# Nanobody changes against an ABM domain-containing protein

The target is an ABM domain-containing protein from Glomerellales: MGTDQIDLVAIITPKKGQTERFLSLFAACAAHAEKSEPGTLRYRIHRGKRDETSGAEELVVCETYENAAALQTHLAGAHVKAMVGEIEAGTLTENVKVIHVTPGAGYERARF

The starting binder is a nanobody, numbered sequentially along its chain: EVQLVESGGGLVQAGGSLRLSCVASGIKRPRIILAWYRQPPGNERDWVATILLGITAYADSVKGRFTVSRDNAKNTLYLQMNSLEPEDTATYYCWDFSSGIWGQGTLVTVSS

Co-folded model of the target and the binder:
Amino acid sequence: MGTDQIDLVAIITPKKGQTERFLSLFAACAAHAEKSEPGTLRYRIHRGKRDETSGAEELVVCETYENAAALQTHLAGAHVKAMVGEIEAGTLTENVKVIHVTPGAGYERARF
Amino acid sequence: EVQLVESGGGLVQAGGSLRLSCVASGIKRPRIILAWYRQPPGNERDWVATILLGITAYADSVKGRFTVSRDNAKNTLYLQMNSLEPEDTATYYCWDFSSGIWGQGTLVTVSS
């Protein structure tokens, strides 16, 4: 293993009508992480555009943790518990996929 | 109500292997986050390993020796422990993150 850093991408398909609720729950996790979890280095959600054919929309989450302990600290949080509980109840999401990613190729240009 | 029952603990010589199981009952859907913790004699519970859907994370002290996995059809979480050391002696607990429920624990004793 090269670096201890853990990068995750999650792809979330919310149940119809649940996108804003998911964003609200995620925002609570993000606010706590920003204030209290220095090892959670990146925690962002992006809204996909609605699919014209199916009407489905997807959310893309990008997460970076400095190491496995930092990931565990984040997962142990009360706001994450609340969000995961609703996912497990089957009322919030149609599908959740989480991918562990490593650098492939490309660049990021600084923006003013 | 979620219930967790650990099994597979016992006495093993250093260098040996054991496989722990944790069977979940009282659930209607797959769990998103499950973990193993351990409590060495006279000490606090320490995090060992977490499985988040298909993503695994390990404490540094067990990385490369322990493997967490699960069988969703059986609602069972596993911990394969190889190359056991006396420092691995502890009561091992399964944790269901969203409910906050612990199992009763299974004792692992590693003799030198």

Every structure and binding outcome here is predicted, and nothing has been measured.

## Trial 1

Binder Ser98, in CDR3, hydrogen-bonds to Glu88 on a target helix. Is changing Ser98 to Val likely to make the binder stickier toward the target?

Result: Yes, likely stickier, and this variant becomes the running best. Valine gives up the hydrogen bond but rests against target Val84, Gly85 and Glu88, while binder Ile33 also reaches target Val84. Covering this partly nonpolar helix surface seems worth more than the serine's bond.

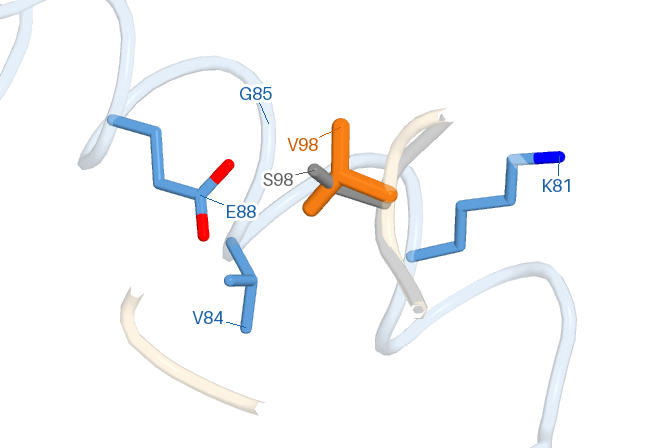
Ser98 to Val beside target Lys81, Val84, Gly85 and Glu88, with the old side chain gray, the new one orange and target residues blue. The close-ups each come from a single predicted structure, whose polar contacts are dashed; the description keeps to bonds found in a majority of the models.

## Trial 2

Binder Arg31 (CDR1) forms a salt bridge with target Glu88, and binder Leu53 (CDR2) lies against target strand residues Val96 and Val98. Is the variant with Arg31 to His and Leu53 to Ile predicted to be a stronger or weaker binder than the running best?

Result: Much weaker in the prediction, so both changes are dropped. The variant cannot be placed reliably on the target. Mostly uncharged histidine may lose the salt bridge, or isoleucine's earlier branch may fit poorly.

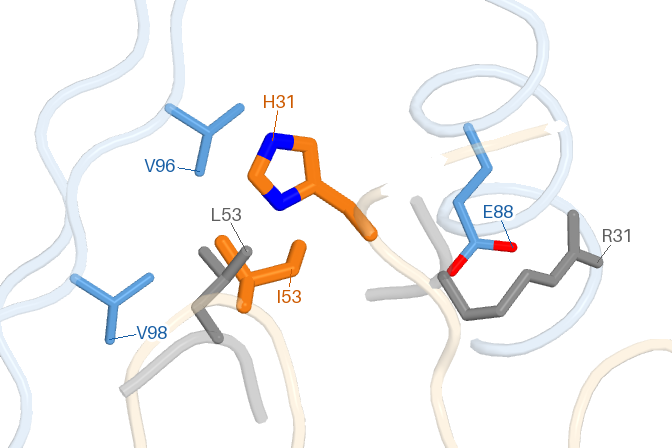
Arg31 to His and Leu53 to Ile, with target Glu88, Val96 and Val98.

## Trial 3

Binder Thr50 (CDR2) hydrogen-bonds to target Gln72, while binder Ser99 (CDR3) only grazes target Lys81. Would Thr50 to His with Ser99 to Tyr be expected to leave the binder binding any differently from the running best?

Result: Yes, far more weakly by prediction, and neither is kept. No dependable binding arrangement emerges. Both changes replace small side chains with rings, so crowding is plausible at either site.

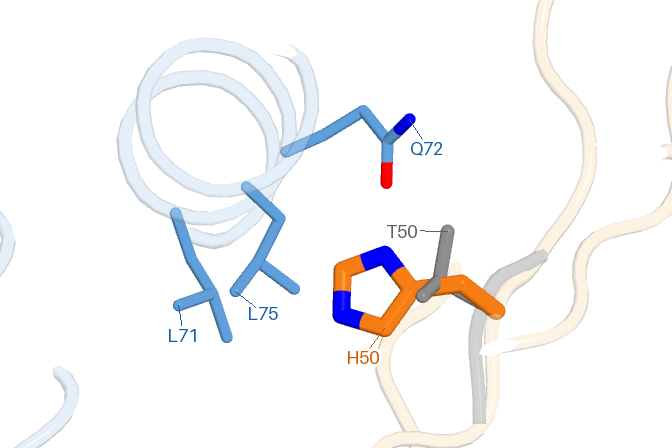
Thr50 to His near target Leu71, Gln72 and Leu75, with the variant laid onto the earlier design's pose.

## Trial 4

In CDR2, binder Leu52 contacts target Leu75, and binder Ile55 nestles among target strand residues Leu8, Val98, Ile99 and His100. Are Leu52 to Tyr and Ile55 to Ser likely to make the binder stickier?

Result: No, likely far less sticky, and both are discarded. Tyrosine still meets target Leu75, but serine retains only target His100. Uncovering the hydrophobic strand patch is a likely cost, though tyrosine may contribute.

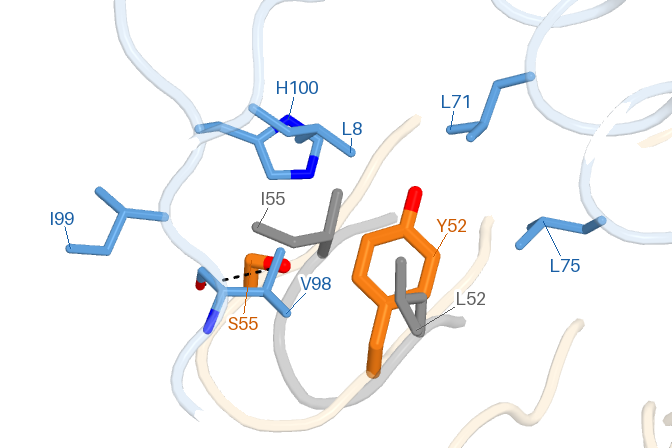
Leu52 to Tyr and Ile55 to Ser, with target Leu8, Leu75, Val98, Ile99 and His100.

## Trial 5

Binder Leu53 and Ile55 together cover the target's strands, including Leu8, Val96 and Val98. Is the variant with Leu53 to Ile and Ile55 to Lys predicted to bind more strongly or more weakly than the running best?

Result: Much more weakly, the prediction says, and it is set aside. Its placement is uncertain. Burying lysine's charge on a greasy patch could be costly, but Leu53 to Ile, shared with Trial 2, is also suspect.

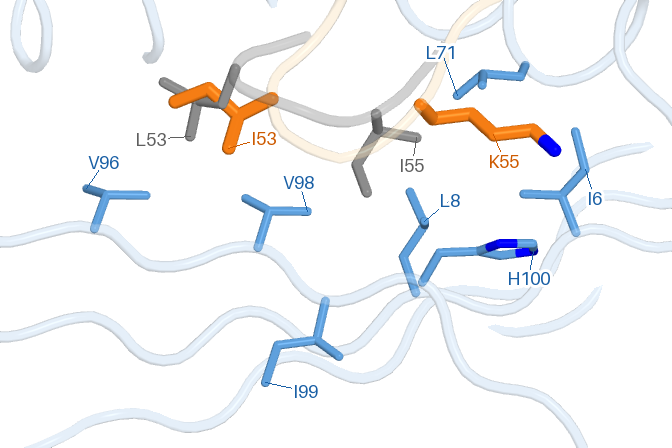
Leu53 to Ile and Ile55 to Lys, with target Leu8, Val96, Val98, Ile99 and His100.

## Trial 6

Binder Arg31 pairs with target Glu88. Its CDR1 neighbor Ile32 touches target Val84, Ile87 and Glu88, with a backbone hydrogen bond to the last. Would Arg31 to Lys with Ile32 to Val alter predicted binding relative to the running best?

Result: Yes, predicted binding is stronger, and both changes are carried forward. Lysine keeps the salt bridge and also lies along target Glu88. Valine releases target Ile87 but preserves the other contacts. The slimmer pair may settle better against the helix, though neither can be credited alone.

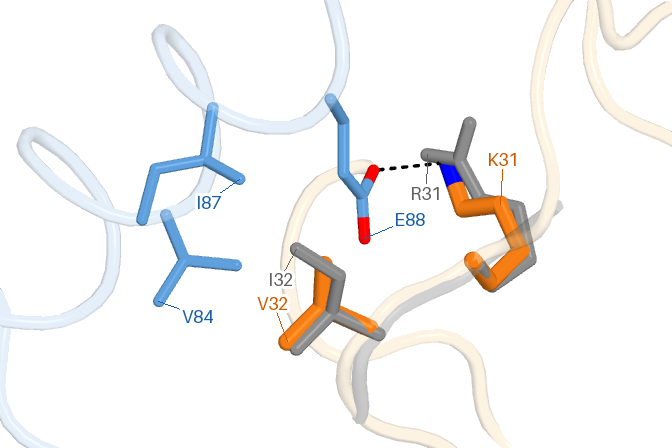
Arg31 to Lys and Ile32 to Val, with target Val84, Ile87 and Glu88.

## Trial 7

Binder Val32 sits against target Val84 and Glu88, and binder Ile33 against target Leu75 and Val84. Are Val32 to Leu and Ile33 to Tyr likely to make the binder stickier?

Result: No, likely much less sticky, so neither stays. Leucine trades target Val84 for Ile87, and tyrosine adds a hydrogen bond to target Leu75's backbone. However, binder framework residues Tyr37 and Trp47 lose their hydrogen bonds to target Gln72, suggesting that the added bulk shifts the binder.

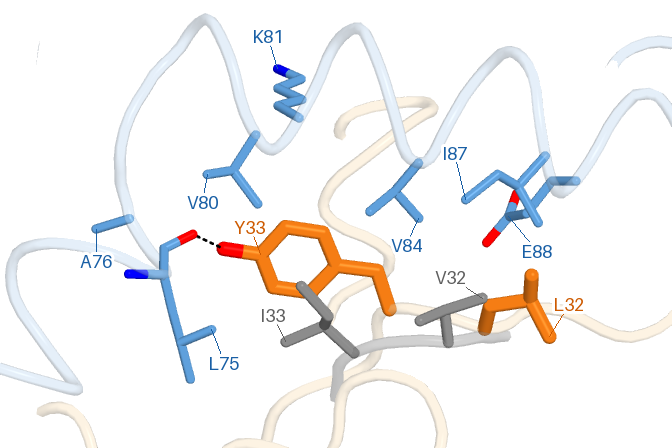
Val32 to Leu and Ile33 to Tyr, with target Leu75, Val84, Ile87 and Glu88.

## Trial 8

Binder Arg29 (CDR1) touches target Ala89 and Gly90 and hydrogen-bonds to the former's backbone. Binder Val98 covers target Val84, Gly85 and Glu88. Is the variant with Arg29 to Gln and Val98 to Arg a stronger or weaker predicted binder than the running best?

Result: A far weaker predicted binder, and it is dropped. Glutamine only skims the target. The new arginine bonds to target Lys81's backbone but leaves Glu88, and binder Ile33 loses target Val84. Positive charge beside that lysine may be unfavorable.

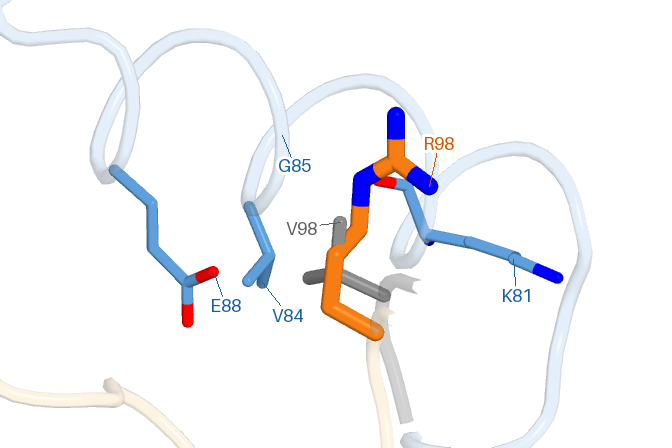
Val98 to Arg, with target Lys81, Val84, Gly85 and Glu88.

## Trial 9

Binder Thr50 hydrogen-bonds to target Gln72, and binder Leu52 leans on target Leu75. Would Thr50 to Ile with Leu52 to Val be expected to change binding from that of the running best?

Result: Yes, binding is modelled as weaker, and neither is kept. Both new side chains make only glancing contact, and binder Tyr37 and Trp47 also lose their bonds to target Gln72. Isoleucine has no hydroxyl and valine has less reach, which probably loosens the hold on this helix.

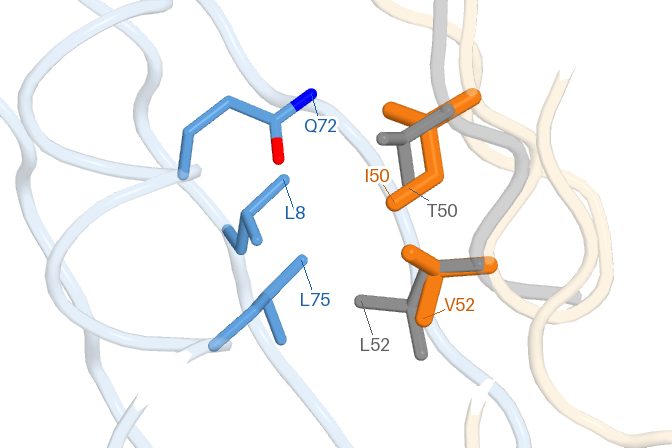
Thr50 to Ile and Leu52 to Val, with target Leu8, Gln72 and Leu75.

## Trial 10

Binder Ala57 (CDR2) brushes target Ala68 and Leu71, while binder Phe97 (CDR3) rests on target Leu75 and Ala76. Are Ala57 to Arg and Phe97 to Tyr likely to make the binder stickier?

Result: No, likely about unchanged, so the running best stands. Arginine contacts target Leu71, and tyrosine hydrogen-bonds to the backbones of target Leu75 and Lys81. Meanwhile binder Ile33 loses target Leu75 and Val84, and binder Tyr37 loses its bond to target Gln72. Gains and losses may cancel.

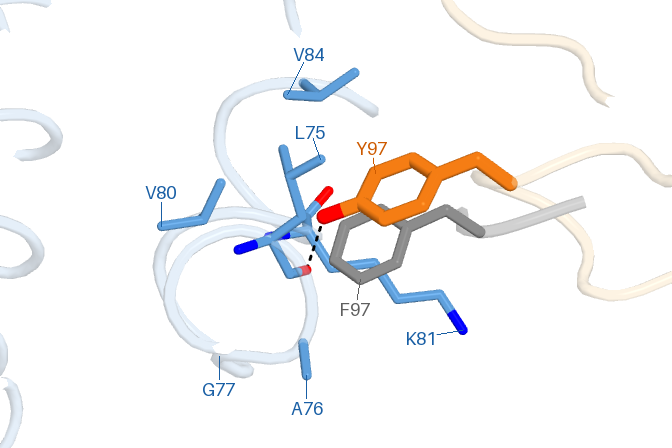
Phe97 to Tyr, with target Leu75, Ala76, Lys81 and Val84.

## Trial 11

Binder Val32 contacts target Val84 and Glu88, with a backbone hydrogen bond to the glutamate. Is the Val32 to Lys variant predicted to be a stronger or weaker binder than the running best?

Result: Weaker by prediction, so valine stays. Lysine keeps those contacts and adds target Ile87, but forms no salt bridge with Glu88. The contacts alone do not explain the decline, although an unpaired charge beside hydrophobic residues may be costly.

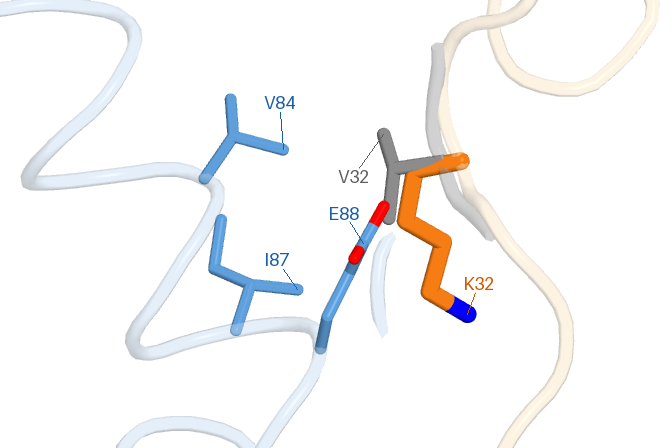
Val32 to Lys, with target Val84, Ile87 and Glu88.

## Trial 12

Binder Ile33 touches target Leu75 and Val84. Would Ile33 to Ala leave predicted binding any different from the running best?

Result: No, essentially no different in the prediction, and the change is not adopted. Alanine scarcely reaches the target, and binder Val32 loses target Val84, while binder Leu53 picks up target Ile87. Isoleucine's contacts seem dispensable, perhaps because neighbors adjust.

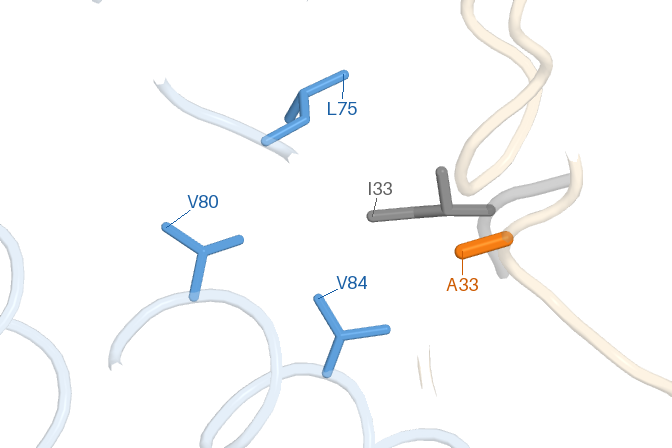
Ile33 to Ala, with target Leu75, Val80 and Val84.

## Trial 13

Binder Arg29 reaches target Ala89 and Gly90, and binder Ile33 meets target Leu75 and Val84. Are Arg29 to Ser and Ile33 to Thr likely to make the binder stickier?

Result: No, likely much the same, and the running best remains. Serine hydrogen-bonds to target Glu88's backbone, while threonine makes only faint contact. Neither original side chain appears essential, which points toward Val98 to Arg as the larger problem in Trial 8, without proving it.

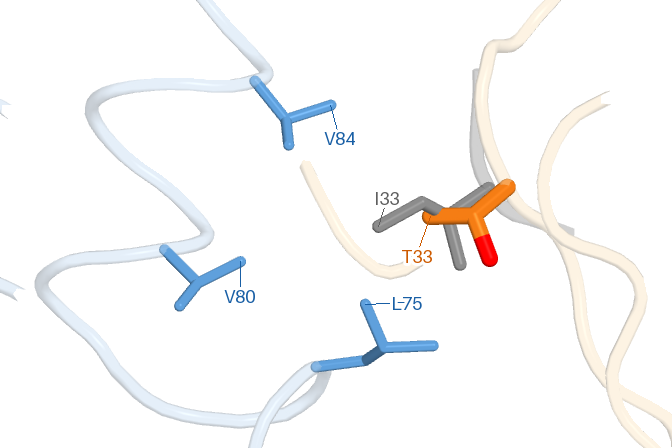
Ile33 to Thr, with target Leu75, Val80 and Val84.

## Trial 14

Binder Ile33 lies against target Leu75 and Val84, and binder Tyr58 (CDR2) grazes target Ala68. Is the variant with Ile33 to Asp and Tyr58 to Trp expected to be a stronger or weaker binder than the running best?

Result: Much weaker, as modelled, and both are discarded. Aspartate sits close to the like charge of target Glu88, and binder Arg29 leaves target Ala89 and Gly90 to pair with that glutamate. Tryptophan remains peripheral. Since alanine and threonine are tolerated at binder position 33, repulsion is the likelier explanation.

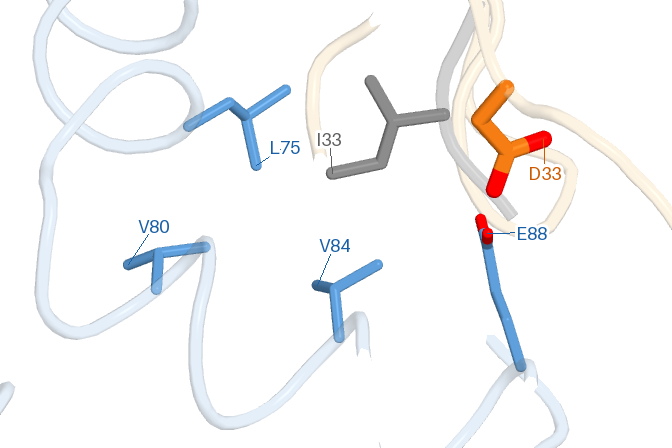
Ile33 to Asp, with target Leu75, Val80, Val84 and Glu88.

## Trial 15

In CDR3, binder Phe97 rests on target Leu75 and Ala76, while binder Gly100 has no steady target contact. Would Phe97 to Tyr with Gly100 to Glu be expected to alter binding relative to the running best?

Result: Yes, stronger binding is predicted, and both changes join the running best. Tyrosine keeps the ring's contacts and hydrogen-bonds to target Gln72, while glutamate forms a salt bridge with target Lys81. Both supply complementary polar partners. Tyrosine brings no net gain in Trial 10, but it sits differently there, so the credit remains unresolved.

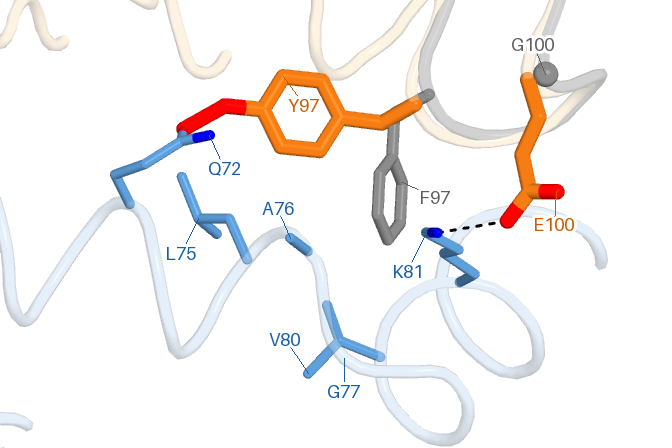
Phe97 to Tyr and Gly100 to Glu, with target Gln72, Leu75, Ala76 and Lys81.

## Trial 16

Binder Lys31 pairs with target Glu88, and binder Ile55 covers target Leu8, Val98, Ile99 and His100. Are Lys31 to Asn and Ile55 to Asp likely to make the binder stickier?

Result: No, likely far less sticky, and neither is kept. The prediction settles on no trustworthy arrangement. Asparagine cannot form the salt bridge, and aspartate would bring charge to a hydrophobic patch, so either could be responsible.

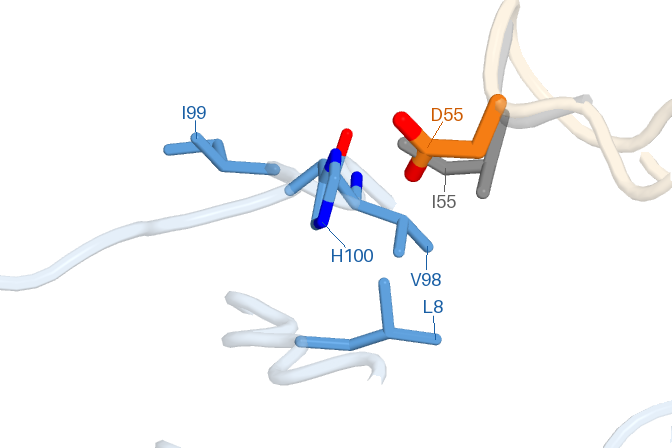
Ile55 to Asp near target Leu8, Val98, Ile99 and His100, with the variant laid onto the earlier design's pose.

## Trial 17

Binder Lys31 makes its salt bridge with target Glu88, and binder Leu52 contacts target Leu75. Is the variant with Lys31 to Thr and Leu52 to Asp a stronger or weaker predicted binder than the running best?

Result: A much weaker predicted binder, so it is dropped. Its position on the target is again uncertain. Removing the positive charge and putting a carboxylate beside target Leu75 are both plausible causes.

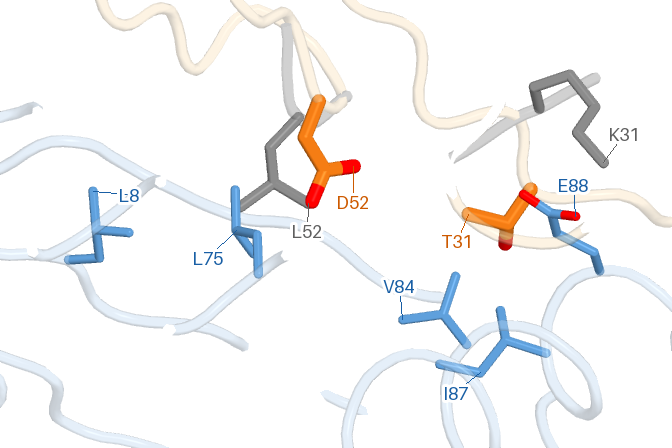
Lys31 to Thr and Leu52 to Asp near target Leu75 and Glu88, with the variant laid onto the earlier design's pose.

## Trial 18

Binder Ile55 fills the strand patch around target Leu8, and binder Ala57 lightly touches target Ala68 and Leu71. Would Ile55 to Val with Ala57 to Val leave predicted binding any different from the running best?

Result: No, essentially the same in the prediction, and neither is adopted. Binder Val55 keeps all of isoleucine's partners, and binder Val57 contacts target Leu71. A slightly smaller branched hydrophobic residue seems sufficient for the strand patch.

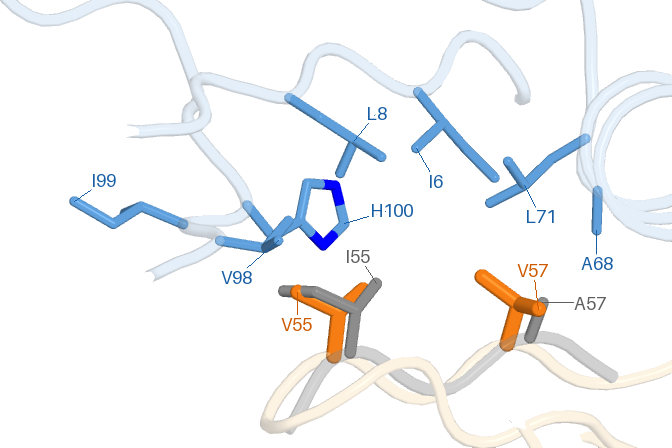
Ile55 to Val and Ala57 to Val, with target Leu8, Leu71, Val98, Ile99 and His100.

## Trial 19

Binder Val32 and Val98 both contact target Val84 and Glu88, and the latter also covers target Gly85. Are Val32 to Ile and Val98 to Ala likely to make the binder stickier?

Result: No, likely less sticky, so both valines stay. Isoleucine regains target Ile87, but alanine only brushes target Glu88, and binder Leu52 loses target Leu75. Reduced helix coverage probably matters, echoing Trial 1, although isoleucine may share the cost.

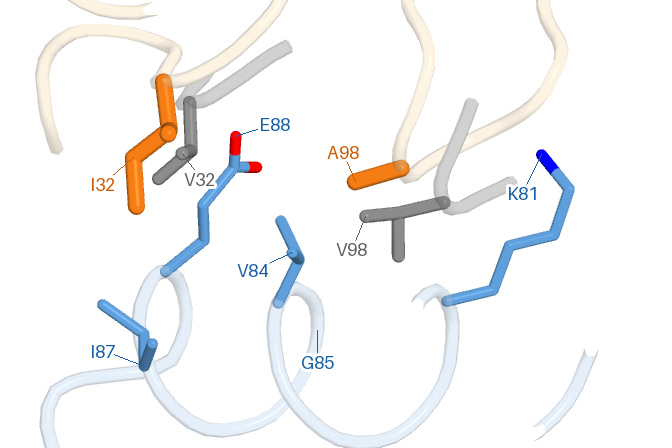
Val32 to Ile and Val98 to Ala, with target Val84, Gly85, Ile87 and Glu88.

## The final design and what the target favors

The overall best comes from Trial 15 and carries Arg31 to Lys, Ile32 to Val, Phe97 to Tyr, Ser98 to Val and Gly100 to Glu. It is predicted to bind far better than the start, with a confidently modelled interface.

Its sequence is: EVQLVESGGGLVQAGGSLRLSCVASGIKRPKVILAWYRQPPGNERDWVATILLGITAYADSVKGRFTVSRDNAKNTLYLQMNSLEPEDTATYYCWDYVSEIWGQGTLVTVSS

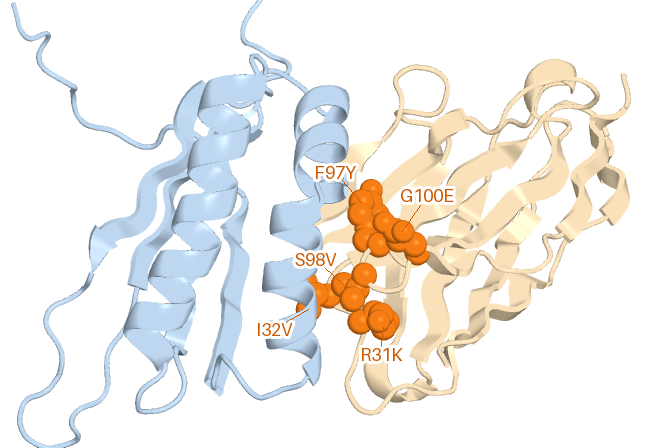
The final complex, with the target pale blue, the binder pale orange and side chains that differ from the start as orange spheres.

Along the target helix bearing Lys81, Val84 and Glu88, the predictions favor complementary charges around compact hydrophobic contacts. That means a positive residue at binder position 31, valines at 32 and 98, and glutamate at 100. Around target Gln72 and Leu75, they favor hydrogen bonds from binder Tyr37, Trp47, Thr50 and Tyr97, with leucine at 52. On the target strands, they favor binder Leu53 and isoleucine or valine at 55. Binder positions 29, 33 and 57 tolerate some substitution.

The predictions disfavor losing the charge at binder position 31, lengthening 32, placing bulk or acid at 33, and putting polar or charged residues at 52 or 55. Most of these preferences come from paired changes, so they are less certain than the two isolated ones: valine over serine at binder position 98, and valine over lysine at 32.